Mutating a minibinder against a Roseivirga DUF2147 protein

The target is a DUF2147 domain-containing protein from Roseivirga.

Target sequence: MKATFGFGTIFVLSIPNSEIMKAVLTLLFGIIMLLPQEVDKGDVIGNWEGKIEAPGVDLKIVFHITYLNKELGATMDSPSQDAFGLKMDEVKYTEQGLEMTIKQYNGTFKGKAKDGKIIGKWTQGGQTFDLNLTRIKRTGTS

Starting binder sequence: SEKEALRRKLEQKLRADLAEYRRLRRERAGAGGEEAAELDRQIGDAFNQIISTIAALRSVDNN

Every structure and every effect on binding described here is a computer prediction rather than a measurement.

Problem 1. Is a binder carrying Y21F, D40V and R58E a predicted upgrade on the starting design?

Solution. No, a downgrade, and the variant cannot be placed reliably on the target. Y21F removes the hydroxyl that hydrogen-bonds to target Tyr105, and R58E reverses a charge beside target Phe129. Binder Asp40 bonds to target Gln104 through its backbone, which valine could also do. The three effects cannot be separated.

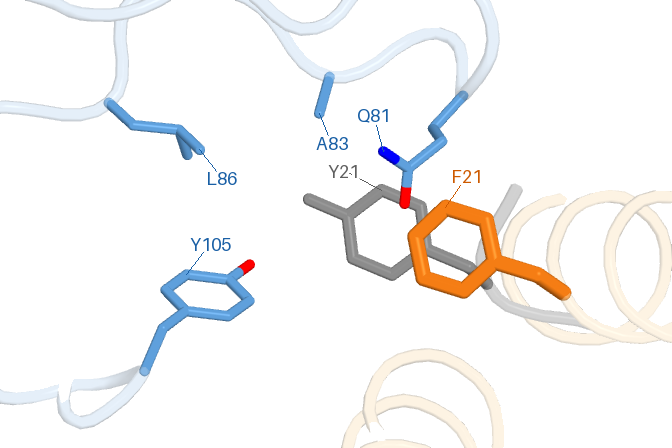
Y21F near target Gln81, Ala83 and Tyr105, with the old side chain gray, the new one orange and target residues blue. In every panel, a dashed line is a polar contact in that particular model; only those that persist from model to model count as bonds in the text.

Problem 2. Determine whether predicted binding rises after F47L.

Solution. No, it falls. Phe47, on the binder's second helix, rests against target Leu59, Tyr105 and Gln124, and with leucine no dependable complex emerges. Leucine is still hydrophobic, so the ring's size or flat shape probably matters.

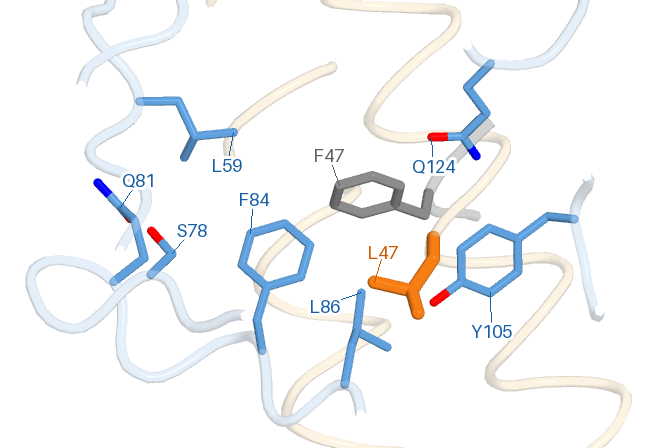
F47L among target Leu59, Tyr105 and Gln124.

Problem 3. Is the L14E variant predicted to be the better binder here?

Solution. No, predicted worse. Leu14, on the binder's first helix, touches target Val57, whereas glutamate leaves the binding arrangement uncertain. In this sequence at least, a charge seems a poor replacement for that nonpolar contact.

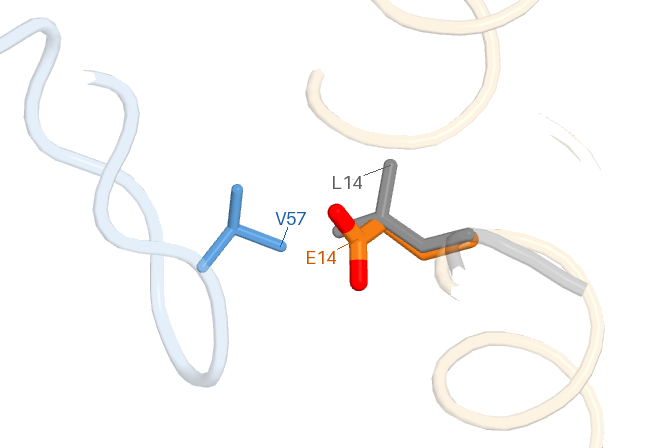
L14E beside target Val57.

Problem 4. Is the combination E11D, R26E and F47M a predicted upgrade?

Solution. No, a downgrade, with no well-defined complex. In the starting binder, Glu11 only grazes target Pro55 and Arg26 has no lasting partner on the target. Losing the Phe47 ring is the likeliest cause, given F47L, though methionine is not tested alone.

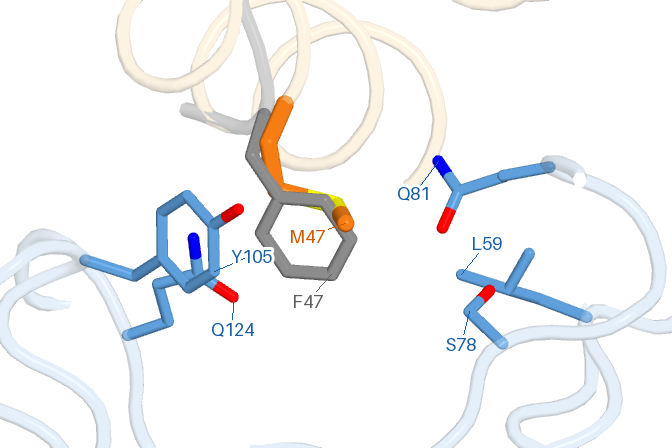
F47M among target Leu59, Tyr105 and Gln124.

Problem 5. Determine whether predicted binding rises after F47I, I51R and I54R.

Solution. No, it falls, and the binder's placement becomes unclear. Between them, binder Ile51 and Ile54 cover a largely nonpolar target patch including Ala54, Leu59 and Phe129. Burying arginines there is probably costly, but the loss of Phe47 could also account for the result.

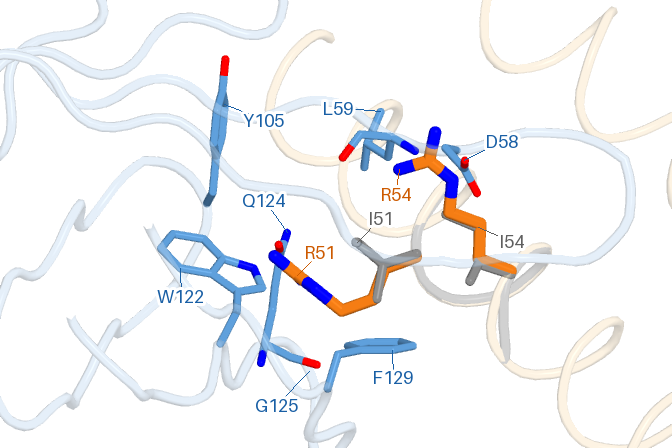
I51R and I54R, laid onto the earlier design's pose, near target Leu59, Gln124 and Phe129.

Problem 6. Is the L18Q variant predicted to be the better binder here?

Solution. Yes, predicted far better. Binder Leu18 simply leans on target Gln81, while glutamine keeps that contact and adds a hydrogen bond. Binder Phe47 and Ile50 also come to touch Gln81, and Phe47 reaches target Ser78, although binder Ile54 leaves target Ala54. An amide partner plausibly satisfies Gln81 as the binder closes around it. This variant becomes the running best.

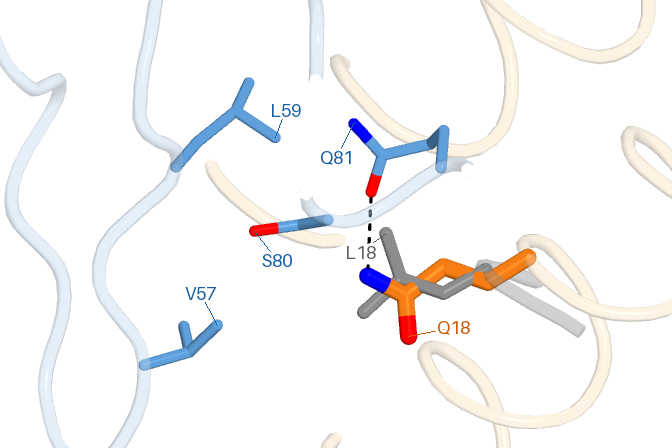
L18Q near target Ser80 and Gln81.

Problem 7. Is adding E11N, A55S and R58D a predicted upgrade?

Solution. No, a large downgrade, without a trustworthy pose. In the running best, Arg58 bonds to the backbone of target Glu53 and lies against target Ala54 and Phe129. Short, negative aspartate may be unable to do either. The mutations of binder Ala55, which touches target Gln127 and Phe129, and of the peripheral Glu11 may contribute.

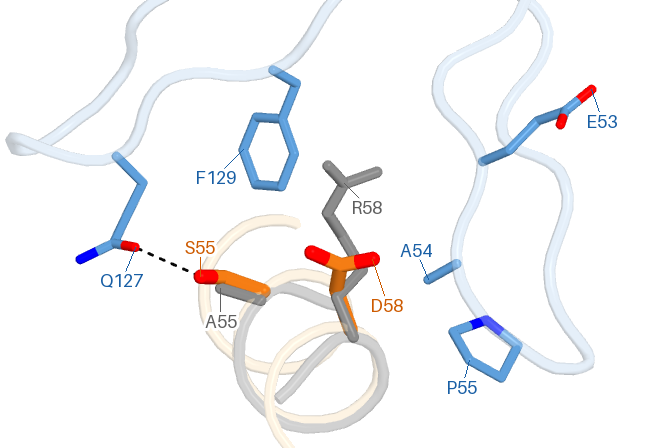
R58D and A55S near target Glu53, Gln127 and Phe129.

Problem 8. Determine whether predicted binding rises after I51M, I54V and R58Q.

Solution. Yes, it rises. Binder Met51 trades target Gln127 for Leu59 while keeping Gln124 and Phe129. Binder Val54 keeps target Leu59 and adds Phe129, and Gln58 preserves the arginine's contacts, though binder Phe47 leaves target Ser78. A closer fit to the nonpolar patch is a reasonable inference, but no single mutation can take the credit. All three join L18Q in the running best.

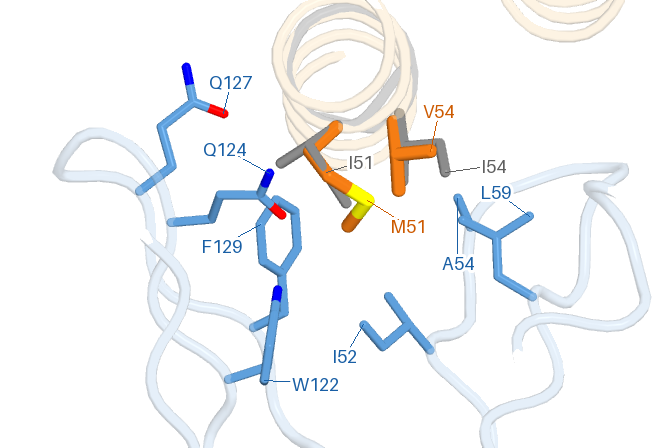
I51M and I54V near target Leu59, Gln124 and Phe129.

Problem 9. Is the Q58V variant predicted to be the better binder here?

Solution. No, predicted worse. Valine still touches target Ala54 but loses Phe129 and the hydrogen bond to the Glu53 backbone. The position appears to need both reach and a hydrogen-bond donor, which glutamine and arginine share.

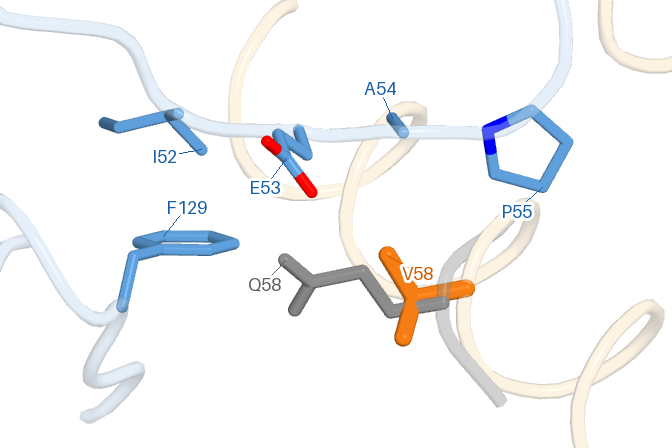
Q58V near target Glu53, Ala54 and Phe129.

Problem 10. Is L57Y a predicted upgrade?

Solution. No, a downgrade. Tyrosine settles against target Ala54 and Pro55, which leucine only brushes, and gains elsewhere include a salt bridge from binder Arg22 to target Asp82. However, binder Leu14, Val54 and Gln58 lose target Val57, Leu59 and Ala54, respectively. The bulky ring may shift the binder away from more useful contacts.

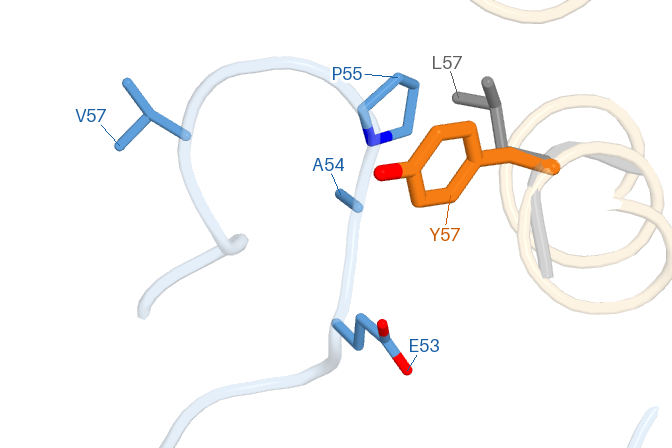
L57Y near target Ala54, Pro55 and Val57.

Problem 11. Determine whether predicted binding rises after N48Q, A55R and L57K.

Solution. No, it falls sharply, leaving no reliable structure to inspect. N48Q lengthens a side chain already bonded to target Gln124, A55R puts a large residue where alanine meets target Gln127 and Phe129, and L57K adds charge near target Pro55. Crowding at binder position 55 is one possible cause.

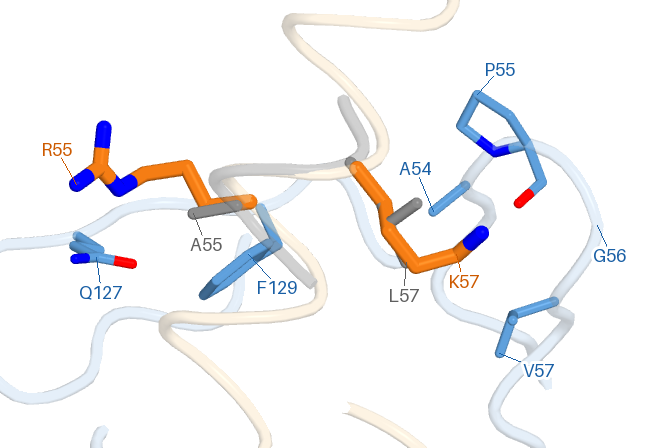
A55R and L57K, laid onto the earlier design's pose, near target Pro55, Gln127 and Phe129.

Problem 12. Is the variant with R7D, R22H and D61Y predicted to be the better binder here?

Solution. No, predicted far worse. Binder His22 keeps target Asp82 but loses the arginine's contact with Gln81 and its bond to the Ser80 backbone. Binder Asp7 scarcely reaches target Pro55, which Arg7 rests on, while Tyr61 retains its own Pro55 contact. The lost contacts point to the arginines, without isolating either.

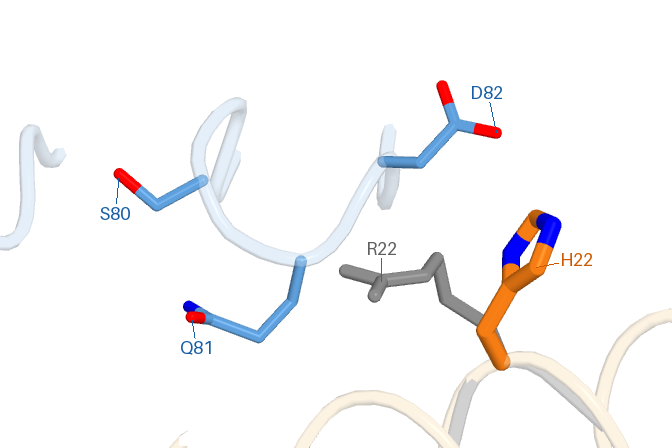
R22H near target Ser80, Gln81 and Asp82.

Problem 13. Is the combination L14E, R25K and A55S a predicted upgrade?

Solution. No, more of a sidegrade, so the running best stands. Binder Glu14 still touches target Val57, Lys25 keeps the bond to the target's Asp82 backbone but loses Ala83, and Ser55 adds a hydrogen bond to target Gln127. Binder Tyr21 gives up target Ala83 and Tyr105 and bonds to the Gln81 backbone. Gains and losses may cancel, and the cost of L14E apparently depends on the surrounding sequence.

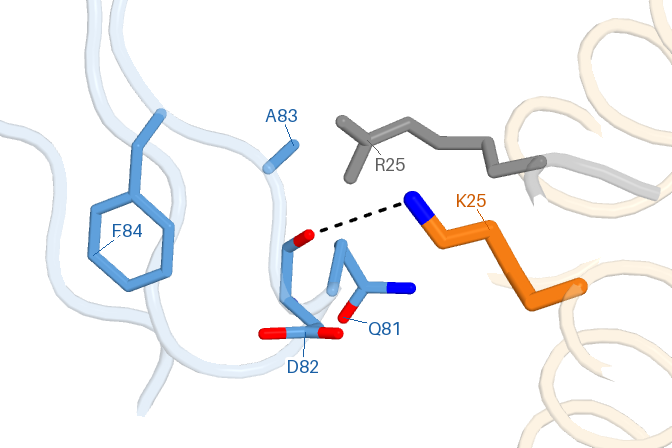
R25K near target Asp82 and Ala83.

Problem 14. Determine whether predicted binding rises after Y21P.

Solution. No, it falls. Binder Tyr21 fits against target Gln81, Ala83 and Tyr105 and hydrogen-bonds to the last, while proline maintains none of this. The bond from binder Gln18 to target Gln81 also disappears. Proline lacks a backbone NH, so it may disturb the first helix as well.

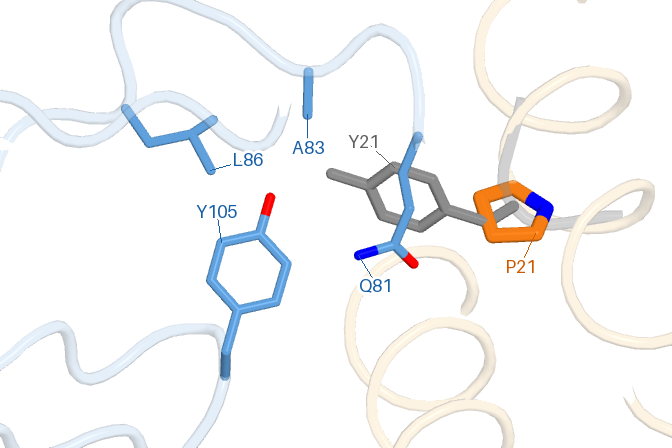
Y21P near target Gln81, Ala83 and Tyr105.

Problem 15. Is the A46V variant predicted to be the better binder here?

Solution. No, predicted worse. Neither side chain consistently touches the target, so contacts do not explain the result. Valine generally suits a helix less well than alanine, which might matter here.

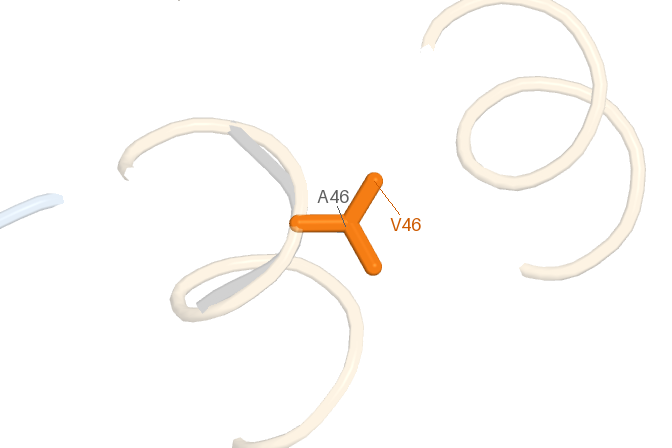
A46V, with no target residue close enough to be drawn.

Problem 16. Is Q18L a predicted upgrade?

Solution. No, a large downgrade. Leucine still touches target Gln81 but cannot hydrogen-bond to it, and binder Ile50 loses its contact with that residue. This mirrors L18Q and supports the inference that Gln81 needs a polar partner.

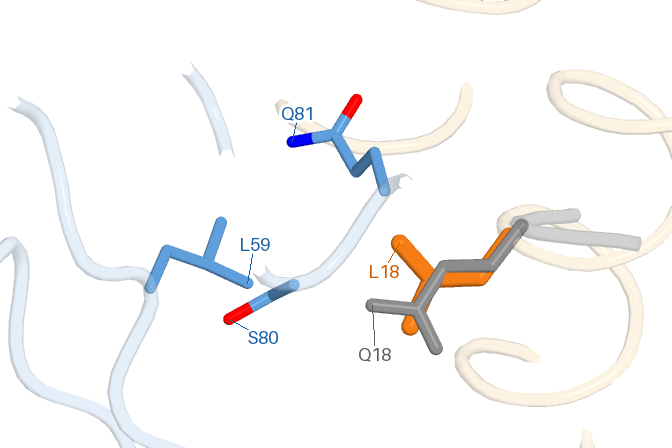
Q18L near target Ser80 and Gln81.

Problem 17. Determine whether predicted binding rises after Y21L, I50K and S52N.

Solution. No, it falls sharply. Binder Leu21 loses target Ala83 and Tyr105 and only skims Gln81, and binder Arg22 loses its bond to target Ser80. Binder Lys50 stays against Gln81, while Asn52 makes faint new contact with target Gly125 and Gln127. The missing tyrosine is a likely cause, though the added charge could also hurt.

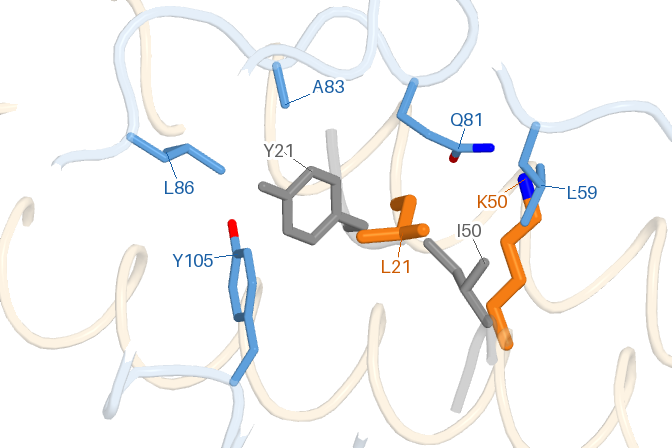
Y21L and I50K near target Gln81, Ala83 and Tyr105.

Problem 18. Is the variant with Q18V, Y21I and F47E predicted to be the better binder here?

Solution. No, predicted far worse. Binder Val18 loses target Gln81, Ile21 loses target Ala83 and Tyr105, and Glu47 keeps target Tyr105 but loses Gln124. Binder Asp40 and Met51 also release target Gln104 and Leu59, respectively, despite some gains elsewhere. Each mutated position is sensitive on its own, so all three may contribute.

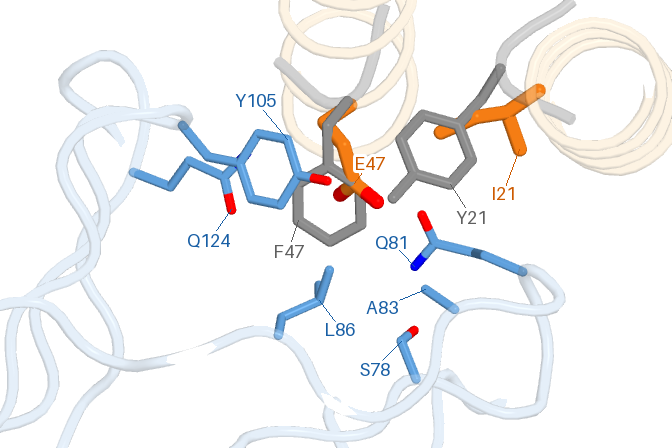
F47E and Y21I near target Gln81, Tyr105 and Gln124.

Problem 19. Is Y21I alone a predicted upgrade?

Solution. No, a large downgrade. Isoleucine touches target Gln81 and Asp82 but misses Ala83 and Tyr105. Binder Phe47 moves from target Gln124 to Ser78 and Ala83, and binder Asn48 also stops packing against Gln124. Hydrophobicity alone seems unable to replace tyrosine's long ring and hydroxyl.

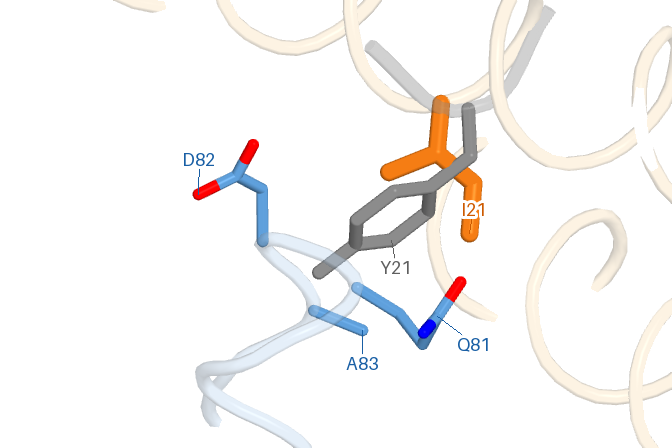
Y21I near target Gln81, Asp82 and Ala83, with the old binder laid onto the new pose.

The best design overall is the variant from Problem 8, carrying L18Q, I51M, I54V and R58Q. It is predicted to bind far better than the starting design, and its interface is modelled with confidence.

Final binder sequence: SEKEALRRKLEQKLRADQAEYRRLRRERAGAGGEEAAELDRQIGDAFNQIMSTVAALQSVDNN

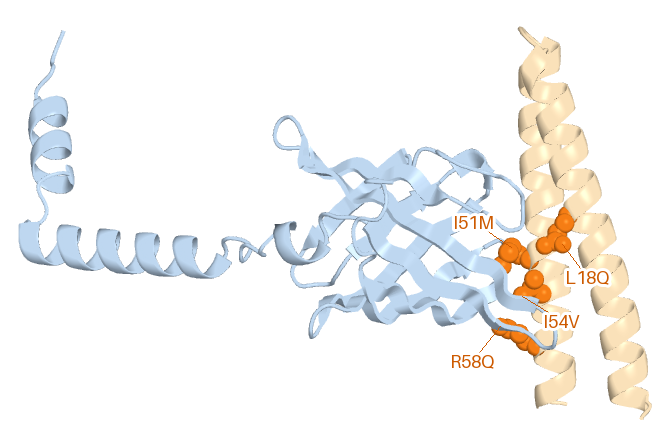
The whole final complex, with the target pale blue, the binder pale orange and the side chains that differ from the start as orange spheres.

On the binder's first helix, the predictions favor hydrogen-bonding side chains around target Gln81. Gln18 has the clearest support, since introducing it and removing it have large, opposite effects. Tyr21 links that loop to target Tyr105, and every variant replacing it fares worse. Arg22 and Arg25 bond to the loop's backbone, although neither is tested alone.

On the second helix, the predictions favor an aromatic Phe47 against target Tyr105 and Gln124, and nonpolar residues such as Met51 and Val54 over target Leu59 and Phe129. Binder position 55 appears to suit a small side chain, and position 58 a long hydrogen-bond donor that reaches the backbone of target Glu53.

The predictions disfavor aliphatic replacements at binder positions 18, 21, 47 and 58, tyrosine at 57 and valine at 46. Charges at 47, 50, 51 and 54 and acidic residues at 58 also look best avoided, though that evidence comes only from combined mutations.